# Antibody mutations at the interface with ribosomal protein uS9

The target is small ribosomal subunit protein uS9 from Exiguobacterium sp.: MADVRYYGTGRRKHSVARVHLVAGDGKVVVNGRDISEYFGHETLIMMAKSPLVLTETEGKYDVIVNVNGGGYTGQAGAIRHGVSRALLQADPEFRPSLKEKGFLTRDARMKERKKYGLKAARRAPQFSKR

The starting antibody Fv, with its heavy chain (HC) and light chain (LC) each numbered sequentially: VH: EVQLVQSGAEVKKPGESLKISCKGSGYDFTTYRIGWVRQMPGKGLEWMGMIHPPYGFIYYSEKFKVQVTISADKSISTAYLQWSSLKASDTAMYYCARSPPGKSLPSAYWGQGTLVTVSS VL: DIVMTQTPLSLSVTPGQPASISCRSSQSLLRSSGRTYLHWYLQKPGQSPQLLIYEVSNRASGVPDRFSGSGSGTDFTLKISRVEAEDVGVYYCMQRVLGTATFGQGTKVEIK

Computed backbone of the complex, before any changes:
């Protein structure tokens, strides 16, 4: 029987995480290293793992992450976001709890940037009366 | 050995506040979730909610989520169930139980129960 | 919340005879993971509840093999092949999906 894989991409500030969930017992590997070796700080480890703890799936899946860009705090946030999206692929009924905790939402600043671009740049239309 | 010891019986009047406790010992308190179950006199079991103390995640039954507050203090290995304003209908036995990680049921480790009586 | 409905609510059984308790959920307890989060408890008179069966059919540690569970989806059954005096009490089915749980109403088993 082929193992089922779930996939999610997460983003936070300048960090992008590509996350795969596979059947397992809770191992989390980030860029080829165990998460505790990669981050070294308990707060960041907890942030990255929090969607698994919230959905009570931390003993059910191994997590394989490729993450780049930004600092470690942004990367941990990107992983949280990507894990949350992968979990929705595994079971859509996780959505209410993940949404309530804000785990499905990118950084508000990045979201605002995409909506408006650079804010100062778009006043020019009135300008074009000529 | 693993134990869950609950605070003693309470006799209260409607409108009063109350906080009952469940102290865990003999295991790593931060590894397990603590759930709360109500049993009204002569009635069945009702799951109220659960807390995961390290992350502070709280899971409420829809029936109870506006009626009680669940909390924990990791430093003293204790979970709490709290009412801001008791009603006569809150008269019941309240159990705490340790929930293993994942979707497993509470194991054989239940508190002895706390009887709460609310009468005018 | 998922509603759990037990039938019957009361049983009176001659010692040594079988007993069967049904539990029905308002929605499927089968998750996309392939697991089914349906459990059974016994509360003996004056005691805290004790786990009998987890995930439909798995007996908890120390539970005699005269207890068995079966079912799928929304319909589940607990069977006691030979009821003994020590089996009296109230039996509850319980679901625990996505961090929340509900119990059935309970089935009281008595010896007649």
């Amino acid at each position: 029987m082929a193992d089922v894989r779930y996939y999610g991409t997460g983003r936070r500030k300048h960090s992008v995480a590509r996350v795969h969930l596979v059947a397992g017992d809770g191992k989390v590997v980030v860029n080829g290293r165990d998460i505790s070796e990669y981050f070294g700080h308990e707060t960041l480890i907890m942030m990255a793992k929090s969607p698994l703890v919230l959905t009570e799936t931390e003993g059910k899946y191994d997590v394989i992450v490729n993450v780049n860009g930004g600092g470690y705090t942004g990367q941990a946030g990107a992983i949280r976001h990507g894990v949350s999206r992968a979990l929705l692929q595994a079971d859509p009924e996780f959505r209410p709890s993940l949404k309530e905790k804000g785990f499905l939402t990118r950084d508000a600043r990045m979201k605002e940037r995409k909506k408006y671009g650079l804010k100062a740049a778009r006043r020019a239309p009135q300008f074009s009366k000529r | 050995e693993v134990q869950l010891v609950q605070s003693g019986a309470e006799v209260k009047k409607p409108g009063e506040s109350l906080k009952i406790s469940c102290k865990g010992s003999g295991y790593d308190f931060t590894t397990y979730r603590i759930g709360w179950v109500r049993q009204m006199p002569g009635k069945g079991l009702e799951w109220m909610g659960m807390i995961h103390p390290p992350y502070g995640f709280i899971y409420y039954s829809e029936k109870f989520k506006v009626q009680v507050t669940i909390s924990a203090d990791k430093s003293i290995s204790t979970a709490y169930l709290q009412w801001s304003s008791l009603k006569a209908s809150d008269t019941a036995m309240y159990y705490c139980a340790r929930s293993p990680p994942g979707k497993s049921l509470p194991s054989a480790y239940w508190g002895q129960g706390t009887l709460v009586t609310v009468s005018s | 919340d998922i509603v759990m409905t037990q039938t019957p609510l009361s049983l009176s059984v001659t010692p040594g005879q079988p007993a069967s308790i049904s539990c029905r959920s308002s929605q499927s307890l089968l998750r996309s993971s392939g697991r089914t989060y349906l459990h059974w408890y016994l509360q003996k008179p004056g005691q805290s509840p004790q786990l009998l069966i987890y995930e439909v059919s798995n007996r908890a540690s120390g539970v005699p093999d005269r207890f068995s569970g079966s079912g799928s989806g929304t319909d589940f059954t607990l069977k006691i092949s030979r009821v003994e005096a020590e089996d009296v009490g109230v039996y509850y089915c319980m679901q625990r999906v996505l961090g929340t749980a509900t119990f059935g109403q309970g089935t009281k088993v008595e010896i007649k």

Every structure and every effect on binding described here comes from computation, with no experimental measurement behind it.

## LC CDR3 and the target's F94

What does LC V97W do in CDR3? It is predicted to strengthen binding. Valine has no steady partner, whereas the larger tryptophan rests against the target's D91 and F94. The antibody also shifts, forming backbone hydrogen bonds from HC G102 to target E58 and G59 while giving up some polar contacts with E56 and A90. The benefit may come from both the added packing and the new position. This design becomes the baseline.

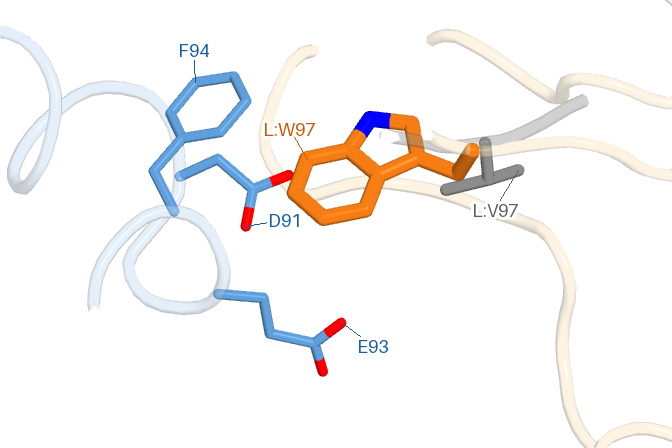
LC V97W near target D91, E93 and F94, with the old side chain in gray, the new one in orange and target residues in blue. Only one of the repeated predictions is pictured each time, with dashes for its possible hydrogen bonds; the text follows the consensus of the predictions, so the two can differ.

What about LC L98A, one position along? This design is predicted to bind far worse. In the baseline, leucine sits against the target's T55, E56 and F94; with alanine, the model finds no reliable placement for the antibody. A methyl group is probably too small to fill that space, and the leucine stays.

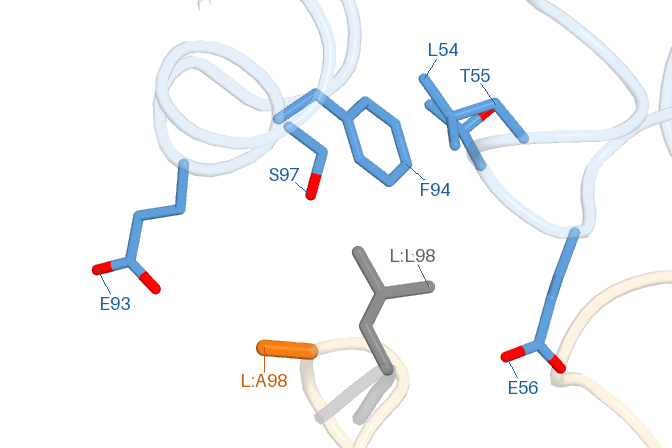
LC L98A laid onto the baseline pose, with target residues including T55, E56 and F94.

## The target loop from E56 to K60

How do HC I58V in CDR2 and HC G102Q in CDR3 fare together? The pair is predicted to weaken binding. HC I58 only grazes the target's tail, and valine there gains a backbone hydrogen bond to target K101. HC G102, however, bonds through its backbone to target E58, G59 and K60, while glutamine merely brushes E56 in a shifted pose. Glycine may allow the backbones a closer approach, but neither mutation is tested alone. Both are dropped.

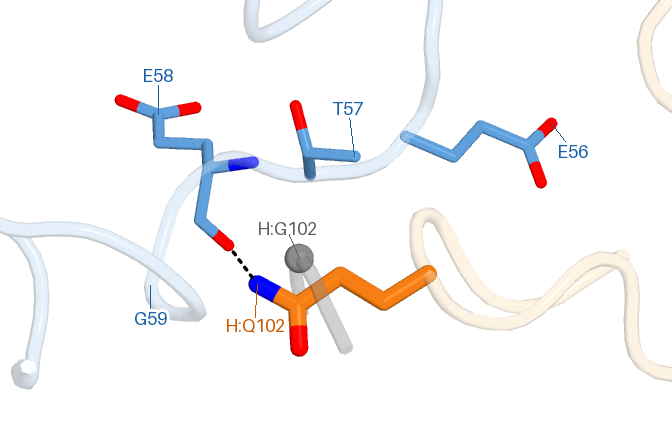
HC G102Q beside target E56, T57, E58 and G59.

What happens when LC Y37E puts an acid into CDR1? By the model, the antibody is much less likely to bind. Tyrosine hydrogen-bonds to the target's K60, and although glutamate could in principle pair with that lysine, it finds no lasting contact. The pose moves, and HC G102 loses its bonds to target E58 and G59. The shorter side chain may lack the reach, so the baseline keeps tyrosine.

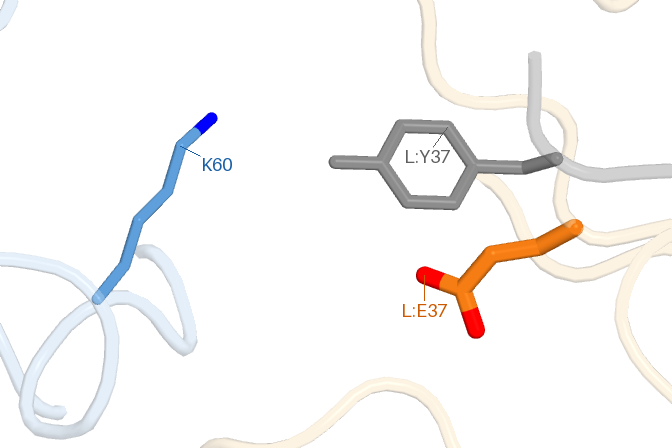
LC Y37E beside target K60.

How does the complex respond to HC R33H in CDR1? The mutation is predicted to destabilize it severely. Arginine hydrogen-bonds to the backbone of target V53, lies against E56 and forms a salt bridge with E58. Histidine yields no trustworthy pose. It is both shorter and mostly uncharged, so this design alone cannot separate lost packing from lost charge. Arginine remains.

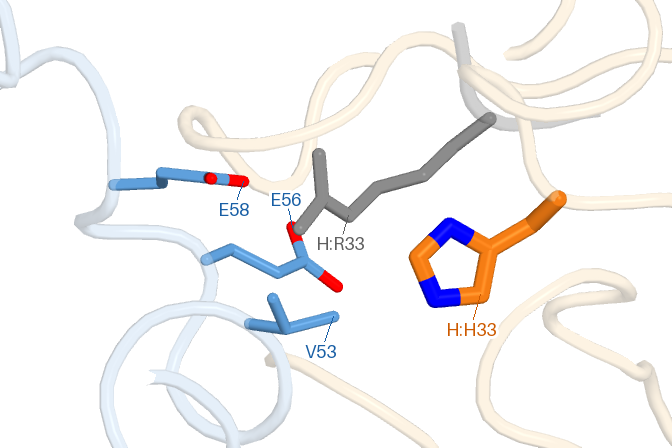
HC R33H with target V53, E56 and E58.

## Where LC CDR1 meets LC CDR3

What comes of combining LC S33D with LC W97Y? The design is predicted to bind better. Serine only skims target A90, while aspartate settles against K60 and forms a salt bridge with it. At LC 97, tyrosine trades tryptophan's contacts with target D91 and F94 for packing and a hydrogen bond at E93. Each new side chain suits a charged partner, but neither can take the credit separately. Both enter the baseline.

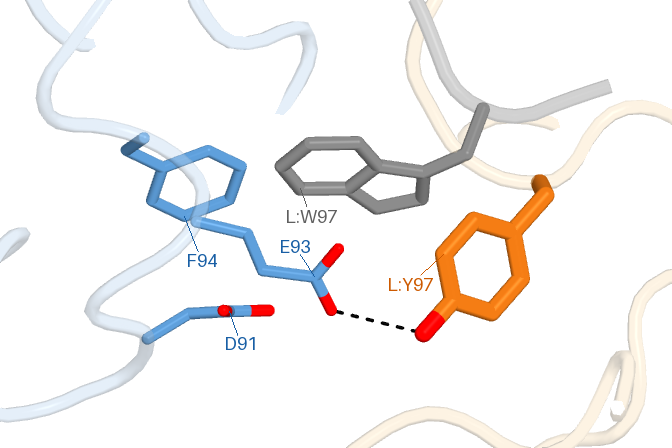
LC W97Y with target D91, E93 and F94.

What if that aspartate becomes a large aromatic residue, as in LC D33W? Predicted binding weakens. Tryptophan spreads across the target's V4, Y6, V22, A23 and Y61 and hydrogen-bonds to Y61. In exchange, the salt bridge to target K60 disappears, the pose changes, and LC R31 loses its bridge to target D91. The broader contact apparently does not repay those losses, and aspartate is retained.

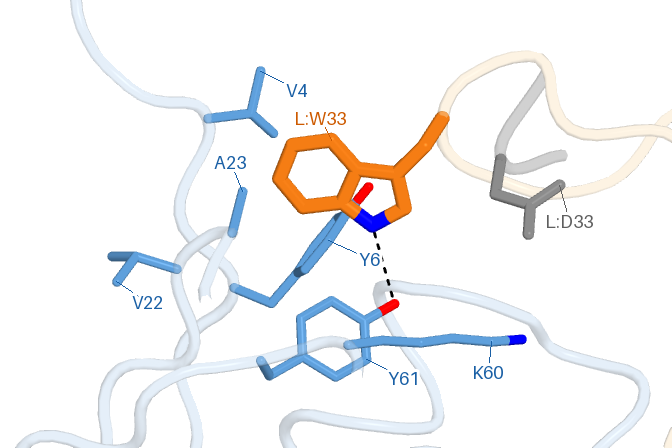
LC D33W among target V4, Y6, V22, A23, K60 and Y61.

How does LC R31L, in the same loop, compare? It is predicted to bind much worse than the baseline. Arginine forms a salt bridge with target D91, whereas leucine makes no consistent contact. HC contacts with target S50, V53 and E58 also fall away. A shorter, nonpolar side chain seems poorly matched to the acidic patch around target D91 and E93, so this mutation is left behind.

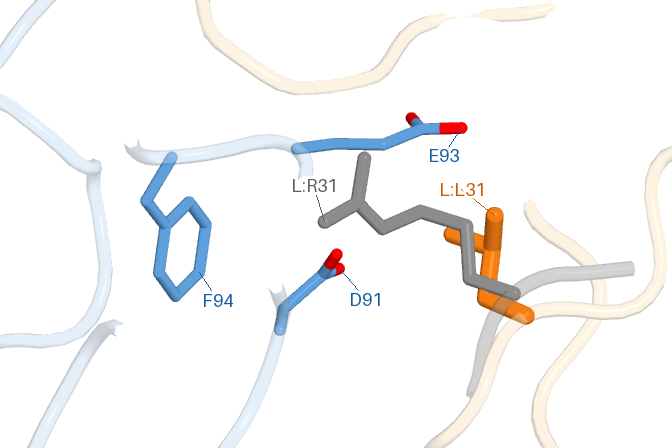
LC R31L near target D91, E93 and F94.

Does LC G99K, which adds a long, charged side chain to CDR3, change anything? Predicted binding stays about the same. Glycine makes glancing contact with target E56, and lysine does no more with S97 and R130. There appears to be room for the side chain, but it forms no salt bridge. The baseline keeps glycine.

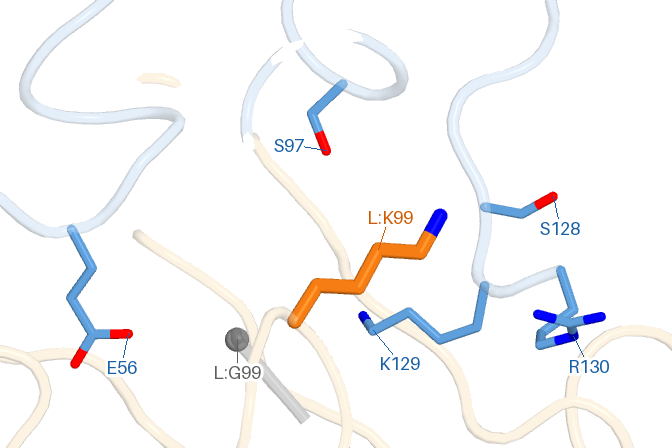
LC G99K with target residues including E56, S97 and R130.

## The edge of HC CDR2 and the CDR3 loops

What is the effect of HC P54G in CDR2? It is predicted to stabilize the complex. Proline and glycine both just brush the target's M46, and HC CDR3 actually loses some contacts with target E58 and G59, so the contacts do not explain the gain. One possibility is that replacing rigid proline lets the loop relax beside HC Y55 and HC F57. The mutation is carried forward into the baseline.

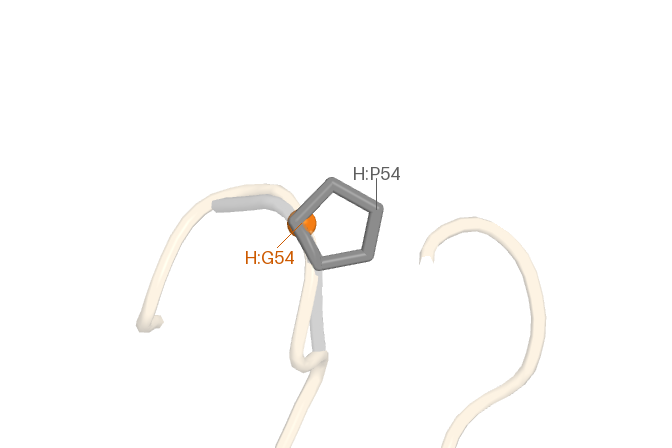
HC P54G, with no target residue close enough to be drawn.

Back in LC CDR3, how does an aromatic ring perform in LC G99Y? The design is about as likely to bind as the baseline, by the model. Where glycine hardly reaches target E56, tyrosine lies against T55 and S97 and hydrogen-bonds to S97. HC CDR3 also recovers contacts with target G59. These additions bring no clear return, which, together with the lysine result, suggests a tolerant position. Glycine stays.

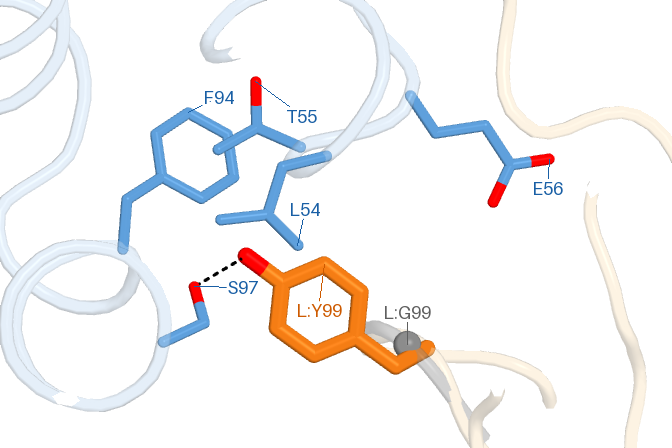
LC G99Y with target residues including T55, E56 and S97.

What happens with HC S104A and LC R96K, one in each CDR3? Together they leave predicted binding essentially unchanged. The serine has no stable contact, and alanine only grazes target E56. Lysine preserves arginine's salt bridge to E56, so either positive side chain may serve. LC R31, LC S32 and LC Y97 lose polar contacts with target D91 or E93, perhaps offset by HC CDR3's gains at E58 and G59. Neither mutation is kept.

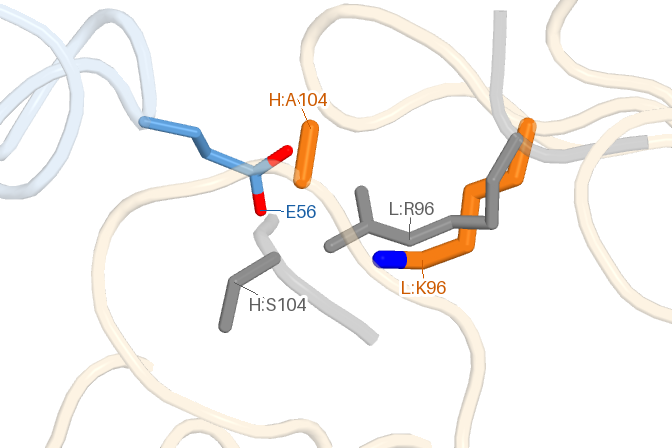
LC R96K and HC S104A around target E56.

And if LC R96K is paired with HC P101R in CDR3? Again, the design is predicted to bind about as well as the baseline. The new arginine presses against target E58, which proline only skims, but forms no salt bridge there. LC K96 still pairs with target E56. As before, LC bonds to target D91 and E93 give way while HC G102 gains bonds to E58 and G59, possibly an even trade. The baseline stands.

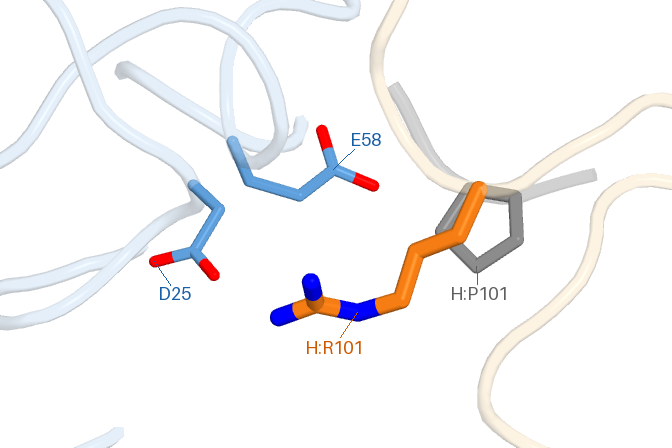
HC P101R with target D25 and E58.

## The HC loops along target M46 to E58

What does HC F57S do in CDR2? It is predicted to weaken binding sharply. Phenylalanine nestles among the target's S50, V53, L54, K101 and F103, while serine keeps only a faint contact with V53. Nearby HC Y55 also loses its packing against target S50. This largely nonpolar surface probably needs a bulky hydrophobic partner, and phenylalanine is retained.

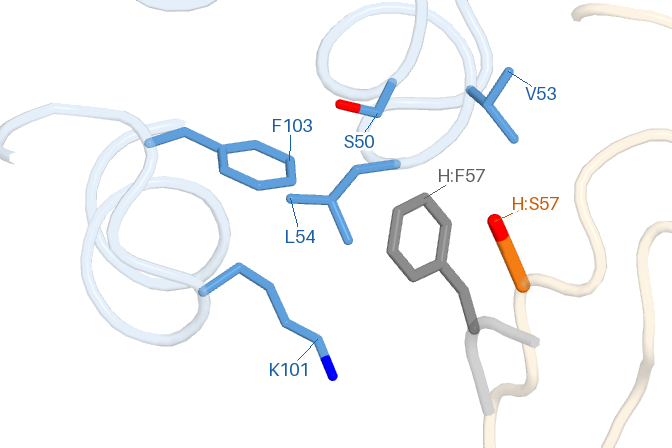
HC F57S among target S50, V53, L54, K101 and F103.

Returning to CDR1, how does HC R33W fare? The predicted stability of the complex is about the same. Tryptophan still lies against target E56, though it loses arginine's salt bridges to E56 and E58 and its hydrogen bond to V53. HC Y55 and HC Y59 pick up contacts that may compensate. Set beside the histidine result, this suggests that reach and packing matter more here than charge, although the baselines differ. Arginine keeps its place.

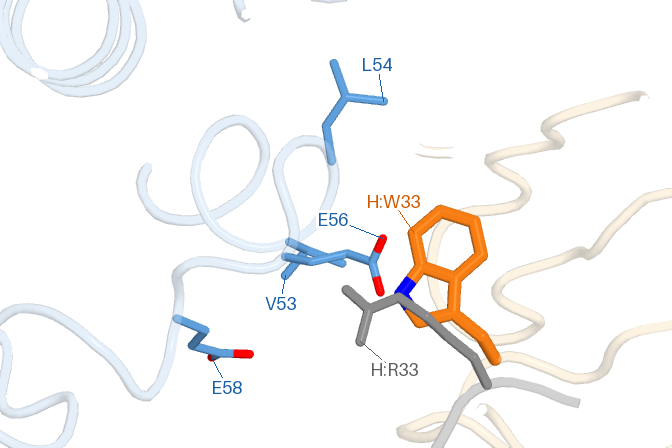
HC R33W with target V53, L54, E56 and E58.

What follows from HC Y55N in CDR2? The model makes this design far less likely to bind. Tyrosine lies along a target helix, covering M46, S50 and V53, and with asparagine no dependable pose emerges. A small amide presumably cannot replace the ring's broad surface, so the baseline keeps tyrosine.

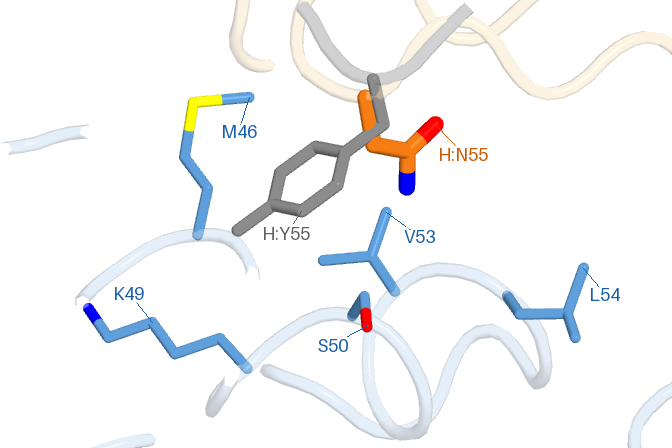
HC Y55N laid onto the baseline pose, with target residues including M46, S50 and V53.

What about exchanging a charge for a ring with HC K103F in CDR3? Binding is predicted to remain much as it is. Both side chains rest against target E56, which suggests that the lysine's charge is dispensable. Elsewhere, LC L98 gains contact with target E93, and HC G102 loses its hydrogen bond to E58. The mutation is not adopted.

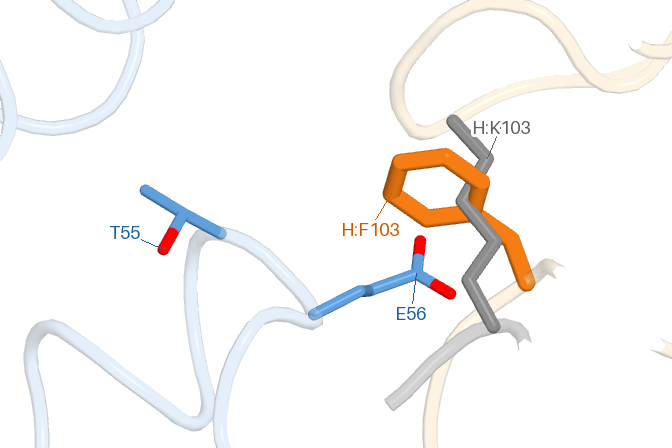
HC K103F beside target T55 and E56.

## The whole interface

The best design in the series carries HC P54G, LC S33D and LC V97Y, and it is predicted to bind far better than the start, with a confidently modelled interface.

Its sequence: VH: EVQLVQSGAEVKKPGESLKISCKGSGYDFTTYRIGWVRQMPGKGLEWMGMIHPGYGFIYYSEKFKVQVTISADKSISTAYLQWSSLKASDTAMYYCARSPPGKSLPSAYWGQGTLVTVSS VL: DIVMTQTPLSLSVTPGQPASISCRSSQSLLRSDGRTYLHWYLQKPGQSPQLLIYEVSNRASGVPDRFSGSGSGTDFTLKISRVEAEDVGVYYCMQRYLGTATFGQGTKVEIK

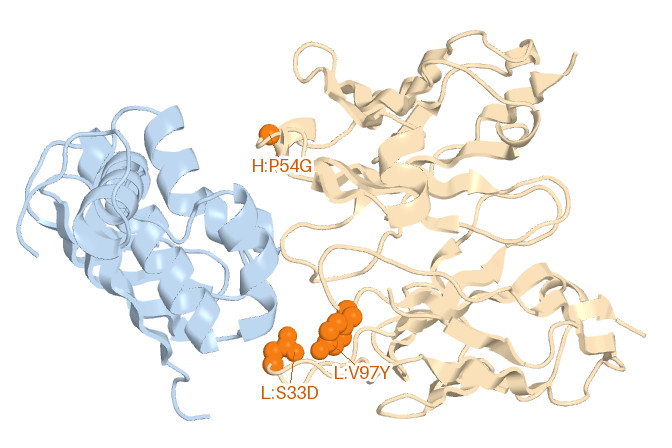
The final complex, with the target in pale blue, the antibody in pale orange and the side chains that differ from the start as orange spheres.

The predictions favor large side chains on the target's nonpolar surfaces. Aromatic HC Y55 and HC F57 cover the target helix from M46 to L54, and hydrophobic LC L98 meets target F94. Shrinking any of these three carries a heavy predicted cost. At LC 97, tryptophan is preferred to valine, and tyrosine does well in combination with LC D33.

Around that packing, the predictions favor complementary charges: LC R31 facing target D91 and E93, LC D33 facing K60, and arginine or possibly lysine at LC 96 facing E56. HC 33 seems to need a large side chain against target E56, with arginine and tryptophan performing alike. Glycine is preferred to proline at HC 54, and it is probably worth keeping at HC 102, where the backbone makes the contact.

The changes to avoid, by the model, are trimming those nonpolar anchors and placing histidine at HC 33, leucine at LC 31, tryptophan at LC 33 or glutamate at LC 37. LC 99 and HC 103 accept the substitutions tried without a clear gain. Extra contacts alone do not reliably improve predicted binding, so the approach these results favor is to preserve the hydrophobic packing and match the charges around it.